Mutating a minibinder against Ivy

The target is inhibitor of vertebrate lysozyme (Ivy).

Target sequence: MKPHLLAVALTIVSGQAHALSCMRPDPMMTFQQLADAPETYFVLYGQLAFNAADLAPAVMDKQMHPPAPIPARFIGHGLSPDGFTIDYAADLMLQIGCAGPWCGTAQSGVDAVYFVEATDPPLTIQAGPCGGRIFEEPSQAVLDALTRCMQGGECSAQPLQ

Starting binder sequence: MGFLYVNPDGSVTIEFYGKNARIEIEARELEDGTVEVIVNGKEPIKVTWKEFLELLREAKRAR

The predicted pose of the binder on its target:
Amino acid sequence: MKPHLLAVALTIVSGQAHALSCMRPDPMMTFQQLADAPETYFVLYGQLAFNAADLAPAVMDKQMHPPAPIPARFIGHGLSPDGFTIDYAADLMLQIGCAGPWCGTAQSGVDAVYFVEATDPPLTIQAGPCGGRIFEEPSQAVLDALTRCMQGGECSAQPLQ
Amino acid sequence: MGFLYVNPDGSVTIEFYGKNARIEIEARELEDGTVEVIVNGKEPIKVTWKEFLELLREAKRAR
Repeated sequence: MKPHLLAVALTIVSGQAHALSCMRPDPMMTFQQLADAPETYFVLYGQLAFNAADLAPAVMDKQMHPPAPIPARFIGHGLSPDGFTIDYAADLMLQIGCAGPWCGTAQSGVDAVYFVEATDPPLTIQAGPCGGRIFEEPSQAVLDALTRCMQGGECSAQPLQ
Repeated sequence: MGFLYVNPDGSVTIEFYGKNARIEIEARELEDGTVEVIVNGKEPIKVTWKEFLELLREAKRAR
């Protein structure tokens, strides 16, 4: 008897998605994960300019689908083994990602680190609901640690300091 | 991770730097939508975008 009840319960549960579960994002852990991925990523530091009104969602019931990509201009530097020393500016797209009603975001005109996948142009910055591709207002210690990651050194998320 | 440079002619250079090798890839999209690619200064080849992205994956793995 119990196996039939469990089978029915499993069927019902499998049809119901619940709260979003995210790992805590960290720029060094992200670097390691993306360095190990098959895709090619770049690490950028600088400002992304876009019309912030394009972030404003319609009422939540109308925004159950992802927003259209937002045109943006990046100005800043790319990461090399010598640090964030490569002058880089480009027209990019900002894609807000959503898991149901939970959406990512970004800030226009603030300094941030961006992890960007190499694709056919335009390159697209992904702003998902769990974060993990944009790290705003990073400390100099974070920037220095990412440089060490690029050099093949210790790329641990551990703090302290 | 790769490094990305934009050259004055609008082409891009992507570098992979590792303990084994430095791999330099220069790329430019052509008017027909294909990509002209130069790997480590060798003869140009013409590929699709899909093939170019696979070439980047291989370069990343080989470094």

All structures and effects on binding described here are computed predictions, not measurements.

1. With W49T, the binder is predicted to hold the target far less avidly. W49, on the binder's helix, lies against target loop residues T119, D120 and P121. With threonine there, the binder cannot be placed reliably, which suggests that a small polar side chain is a poor substitute for the broad indole ring.

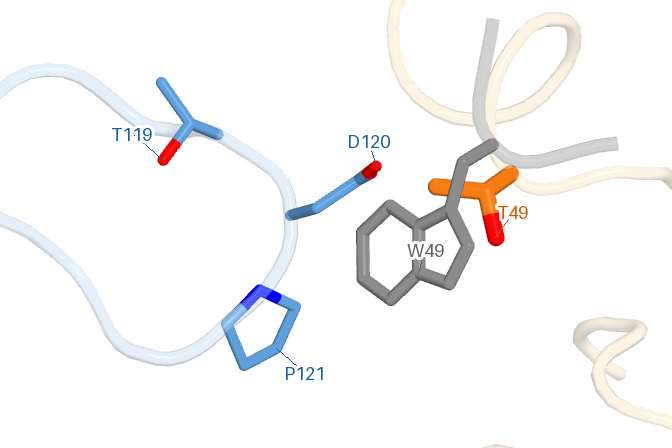
W49T beside target T119, D120 and P121, with the old side chain in gray, the new one in orange and target residues in blue. Throughout, dashed lines are the polar contacts of just the one model drawn; the text goes by what most predictions agree on, which may be fewer bonds.

2. R57K is evaluated for its effect on binding, and the prediction is roughly neutral. Binder R57, also on the helix, touches target P38 and E39 and forms a salt bridge with the latter. Lysine keeps the positive charge and both packing contacts but loses the bridge, so that pairing seems dispensable. The mutation is not kept.

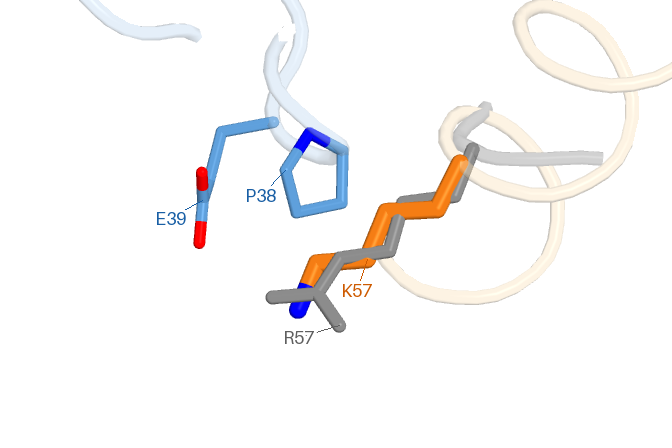
R57K beside target P38 and E39.

3. L53Y greatly weakens predicted affinity for the target. L53 sits one helical turn from W49 and rests on target T119, whereas the tyrosine variant has no dependable binding geometry. The larger, rigid ring may not fit where leucine does.

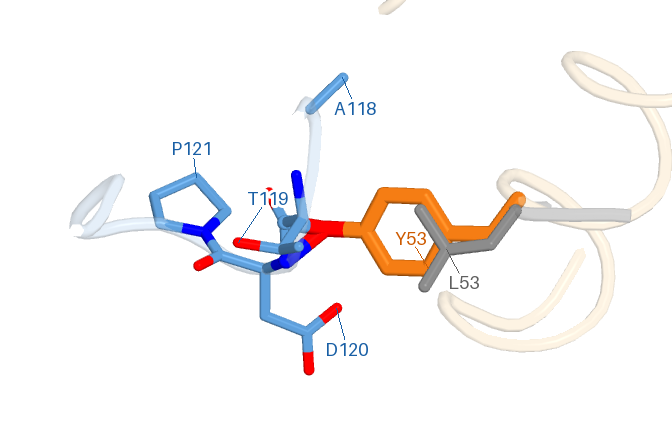
L53Y with target A118, T119, D120 and P121.

4. For L53S, predicted binding is much lower. Serine has little nonpolar surface to offer target T119 in place of leucine's, and the variant's position on the target is uncertain. Since a smaller residue also fares badly, excess bulk is unlikely to be the only concern here.

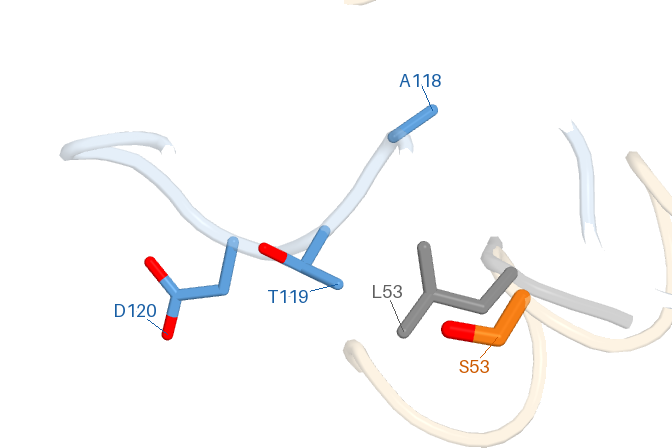
L53S with target A118, T119 and D120.

5. Carrying G2Y, L4F and R57P, the modelled complex appears far less stable than that of the best design so far. Originally, binder G2 makes a backbone hydrogen bond with target Y41, L4 touches target F42 and Y88, and R57 meets target P38 and E39. The new contacts cannot be trusted. Proline may disrupt the helix, but no single mutation can be blamed.

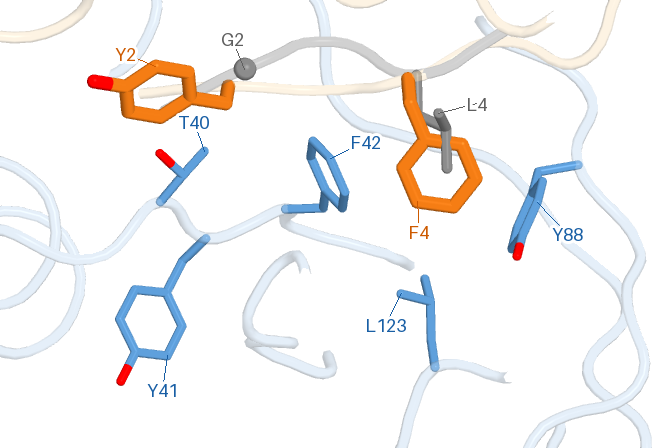
G2Y and L4F near target T40, Y41, F42 and Y88.

6. With W49Q, the binder is expected to bind less avidly. Tryptophan's contacts with target T119, D120 and P121 give way to an uncertain arrangement. The setback is milder than with threonine, but both results suggest that this loop prefers a large, flat surface to a smaller polar one.

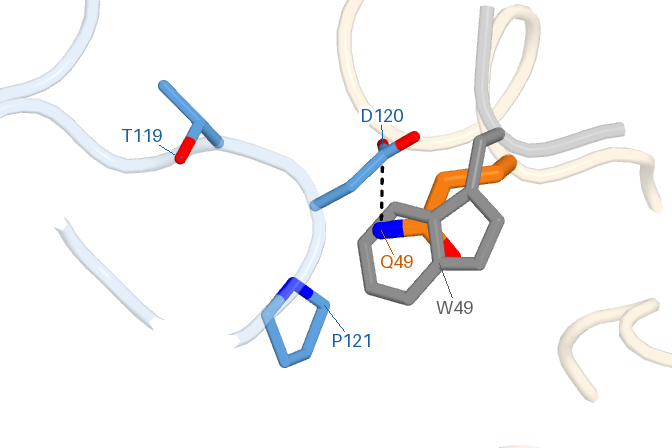
W49Q beside target T119, D120 and P121.

7. L53H is evaluated next, and the computed call on binding is strongly unfavorable. Leucine meets target T119, while histidine leaves the complex poorly defined. Tyrosine, serine and histidine all add polarity and change the shape, so the site probably favors a well-fitting aliphatic side chain.

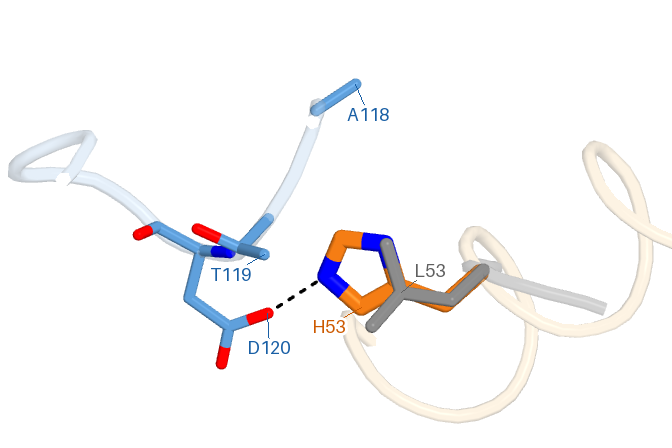
L53H with target A118, T119 and D120.

8. F16S weakens predicted affinity. F16, on the binder's second strand, leans on target T40, and the serine variant finds no convincing placement. Removing a large hydrophobic group could affect either the interface or the binder's own packing.

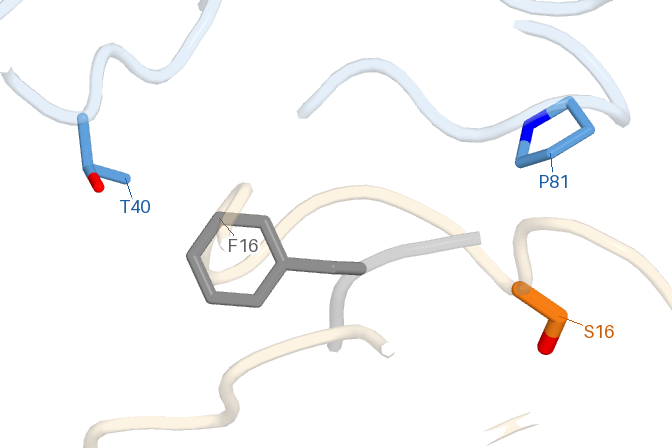
F16S near target T40 and P81, with the variant overlaid on the earlier design's pose.

9. For L4Y, modelled binding is lower. L4, on the binder's first strand, nestles against the aromatic target residues F42 and Y88. No reliable contacts emerge for tyrosine, whose bulk or hydroxyl may suit this patch poorly. The starting design is still the best so far.

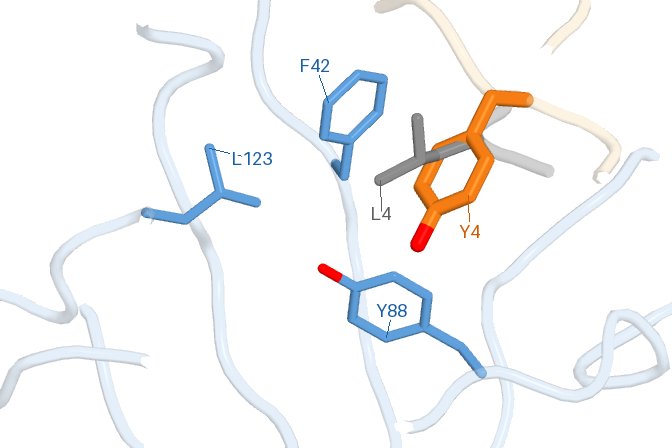
L4Y with target F42, Y88 and L123.

10. Carrying F3Y, L4M and R22N, the complex is predicted to be more stable, and all three mutations are kept. Y3 retains phenylalanine's contacts with target S80, P81 and I86, and M4 retains leucine's with target F42 and Y88. Position 22, on the third strand, has no lasting target contact before or after. Binder Y5, V6 and R57 lose their packing against target I86, Y88 and E39, respectively. These contacts do not explain the gain, and the credit cannot be assigned to one mutation.

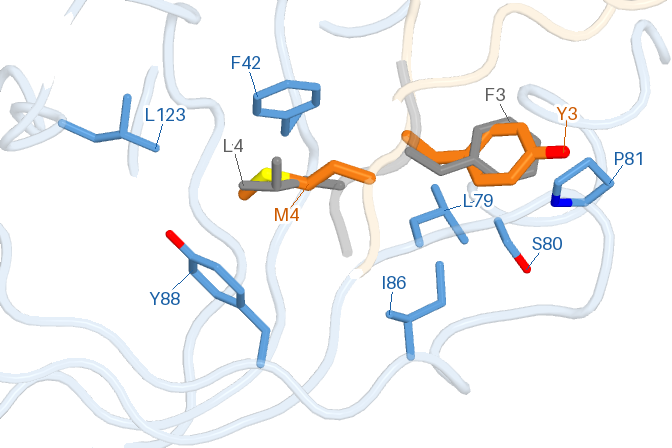
F3Y and L4M among target F42, S80, P81, I86 and Y88.

11. With Y3Q, L53I and R57E, the binder is predicted to bind much less avidly. Beforehand, Y3 covers target S80, P81 and I86, L53 meets target T119, and R57 meets target P38. Afterward, no arrangement is credible. Losing a ring, moving a branch closer to the helix backbone and placing an acid near target E39 could each hurt, but their effects are not separable here.

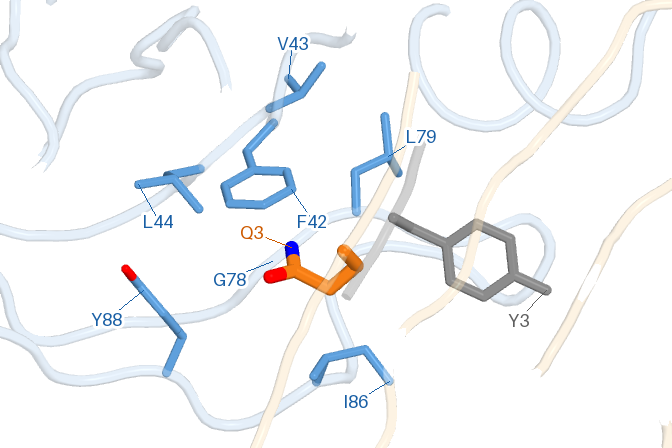
Y3Q with target residues including F42, L79, I86 and Y88.

12. E26K is assessed for its effect on binding, and the prediction is favorable, so it is carried forward. Neither glutamate nor lysine at this third-strand position touches the target consistently. Elsewhere, binder M1 gains contact with target F42, while Y5 and V6 regain target I86 and Y88. The benefit seems indirect, perhaps arising from altered overall charge or a small shift in how the binder sits.

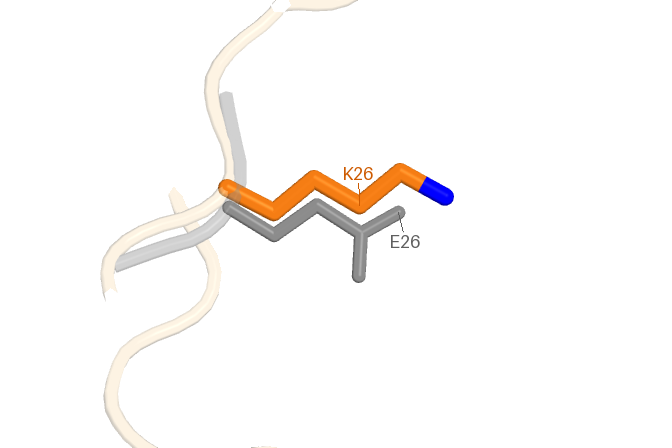
E26K, with no target residue near enough to be drawn.

13. G2P improves predicted affinity and joins the best design so far. In the binder's N-terminal loop, glycine's backbone hydrogen bond with target Y41 is replaced by proline's packing against target T40 and F42. Binder M1 loses target F42, and Y5 loses target I86. Proline has no backbone NH to donate, but its ring adds nonpolar surface and restricts the loop, which may more than repay these losses.

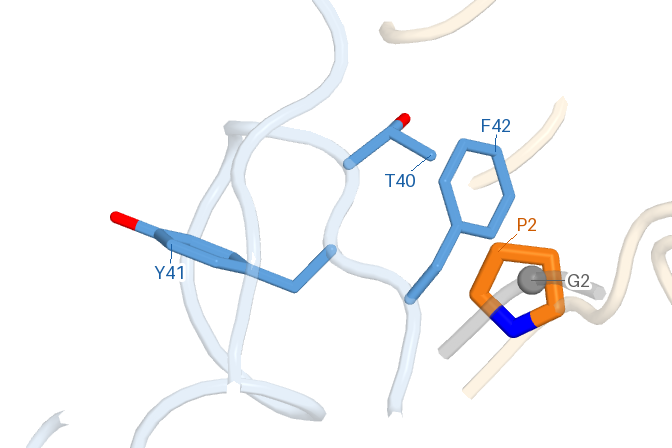
G2P beside target T40, Y41 and F42.

14. For M4V, computed binding is far lower. Methionine reaches both F42 and Y88 on the target, while valine reaches only F42. Although valine generally suits strands and is hydrophobic, it appears too short to span the two rings.

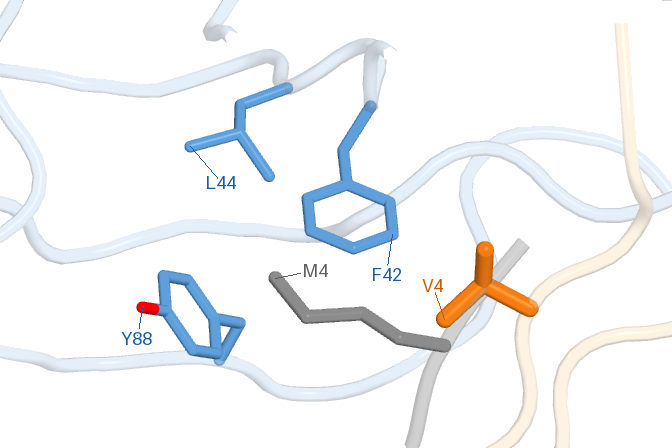
M4V with target F42, L44 and Y88.

15. Carrying P2A, the modelled complex appears much less stable than that of the best design so far. Alanine restores the backbone hydrogen bond with target Y41 and still touches F42, but loses T40. Binder L56 also loses target T40, while binder Y17 gains target Q151. As with glycine, the hydrogen bond seems to be worth less than proline's packing and rigidity.

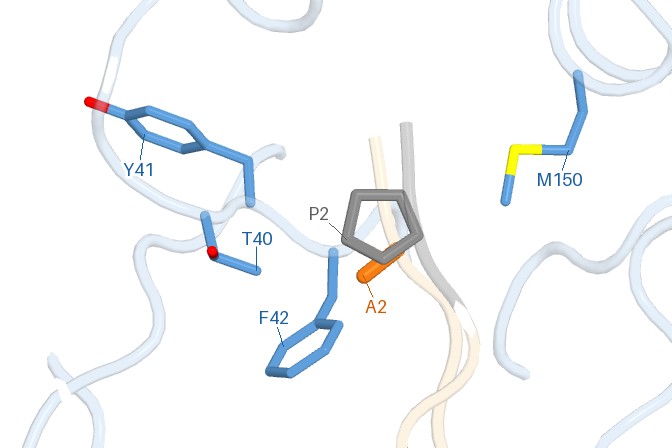
P2A with target T40, Y41, F42 and M150.

16. With M4E, the binder is expected to hold the target far less avidly. Like valine, glutamate keeps methionine's contact with target F42 and loses Y88. It is closer to methionine in length, so reach alone is probably insufficient: a carboxylate is costly to withdraw from water beside aromatic rings.

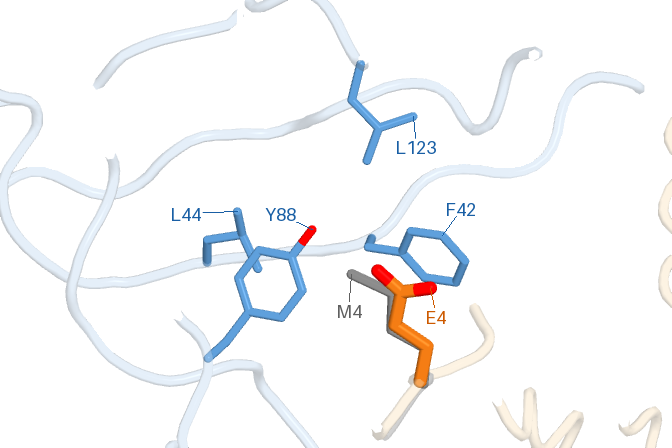
M4E with target F42, L44, Y88 and L123.

17. F16I is evaluated, and the predicted effect on binding is about neutral, so F16 stays. Phenylalanine touches target T40, whereas isoleucine makes no persistent target contact. Taken with the setback from serine, this suggests that hydrophobic bulk at position 16 matters more than touching T40, possibly because it supports the binder's fold.

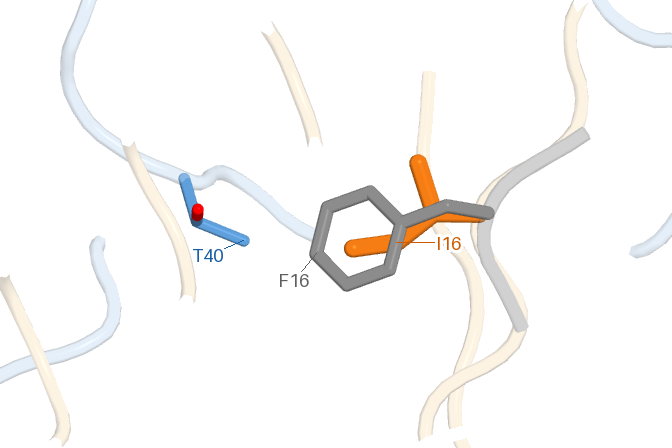
F16I beside target T40.

The best design overall comes from trial 13 and carries G2P, F3Y, L4M, R22N and E26K. It is predicted to bind far better than the starting design, and its interface is modelled with confidence.

Final binder sequence: MPYMYVNPDGSVTIEFYGKNANIEIKARELEDGTVEVIVNGKEPIKVTWKEFLELLREAKRAR

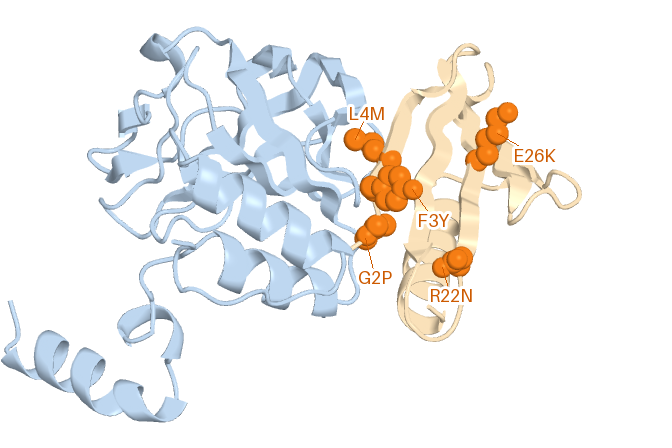
The whole final complex, with the target in pale blue, the binder in pale orange and side chains that differ from the start as orange spheres.

For this target, the predictions favor a largely hydrophobic N-terminal segment on the binder. M1, never varied here, sits among target F31, L34, A35, Y41, V43, F115 and M150. Position 2 does best as proline against target T40 and F42, even at the cost of a hydrogen bond. Position 3 presents an aromatic ring to target S80, P81 and I86. Position 4 favors a flexible nonpolar side chain, methionine or leucine, that reaches both target F42 and Y88. On the next strand, position 16 accepts phenylalanine or isoleucine.

Along the binder's helix, the predictions favor tryptophan at 49 and leucine at 53 against the target loop around T119. Position 57 tolerates arginine or lysine without needing a salt bridge, and K60, also unvaried, hydrogen bonds to the target backbone at L34, A35, A37 and E39. Away from the interface, lysine is preferred to glutamate at binder position 26. The substitutions to avoid, by these predictions, are glycine or alanine at 2; short, acidic or bulky aromatic residues at 4; serine at 16; smaller polar residues at 49; and polar side chains, whether small or ring-bearing, at 53.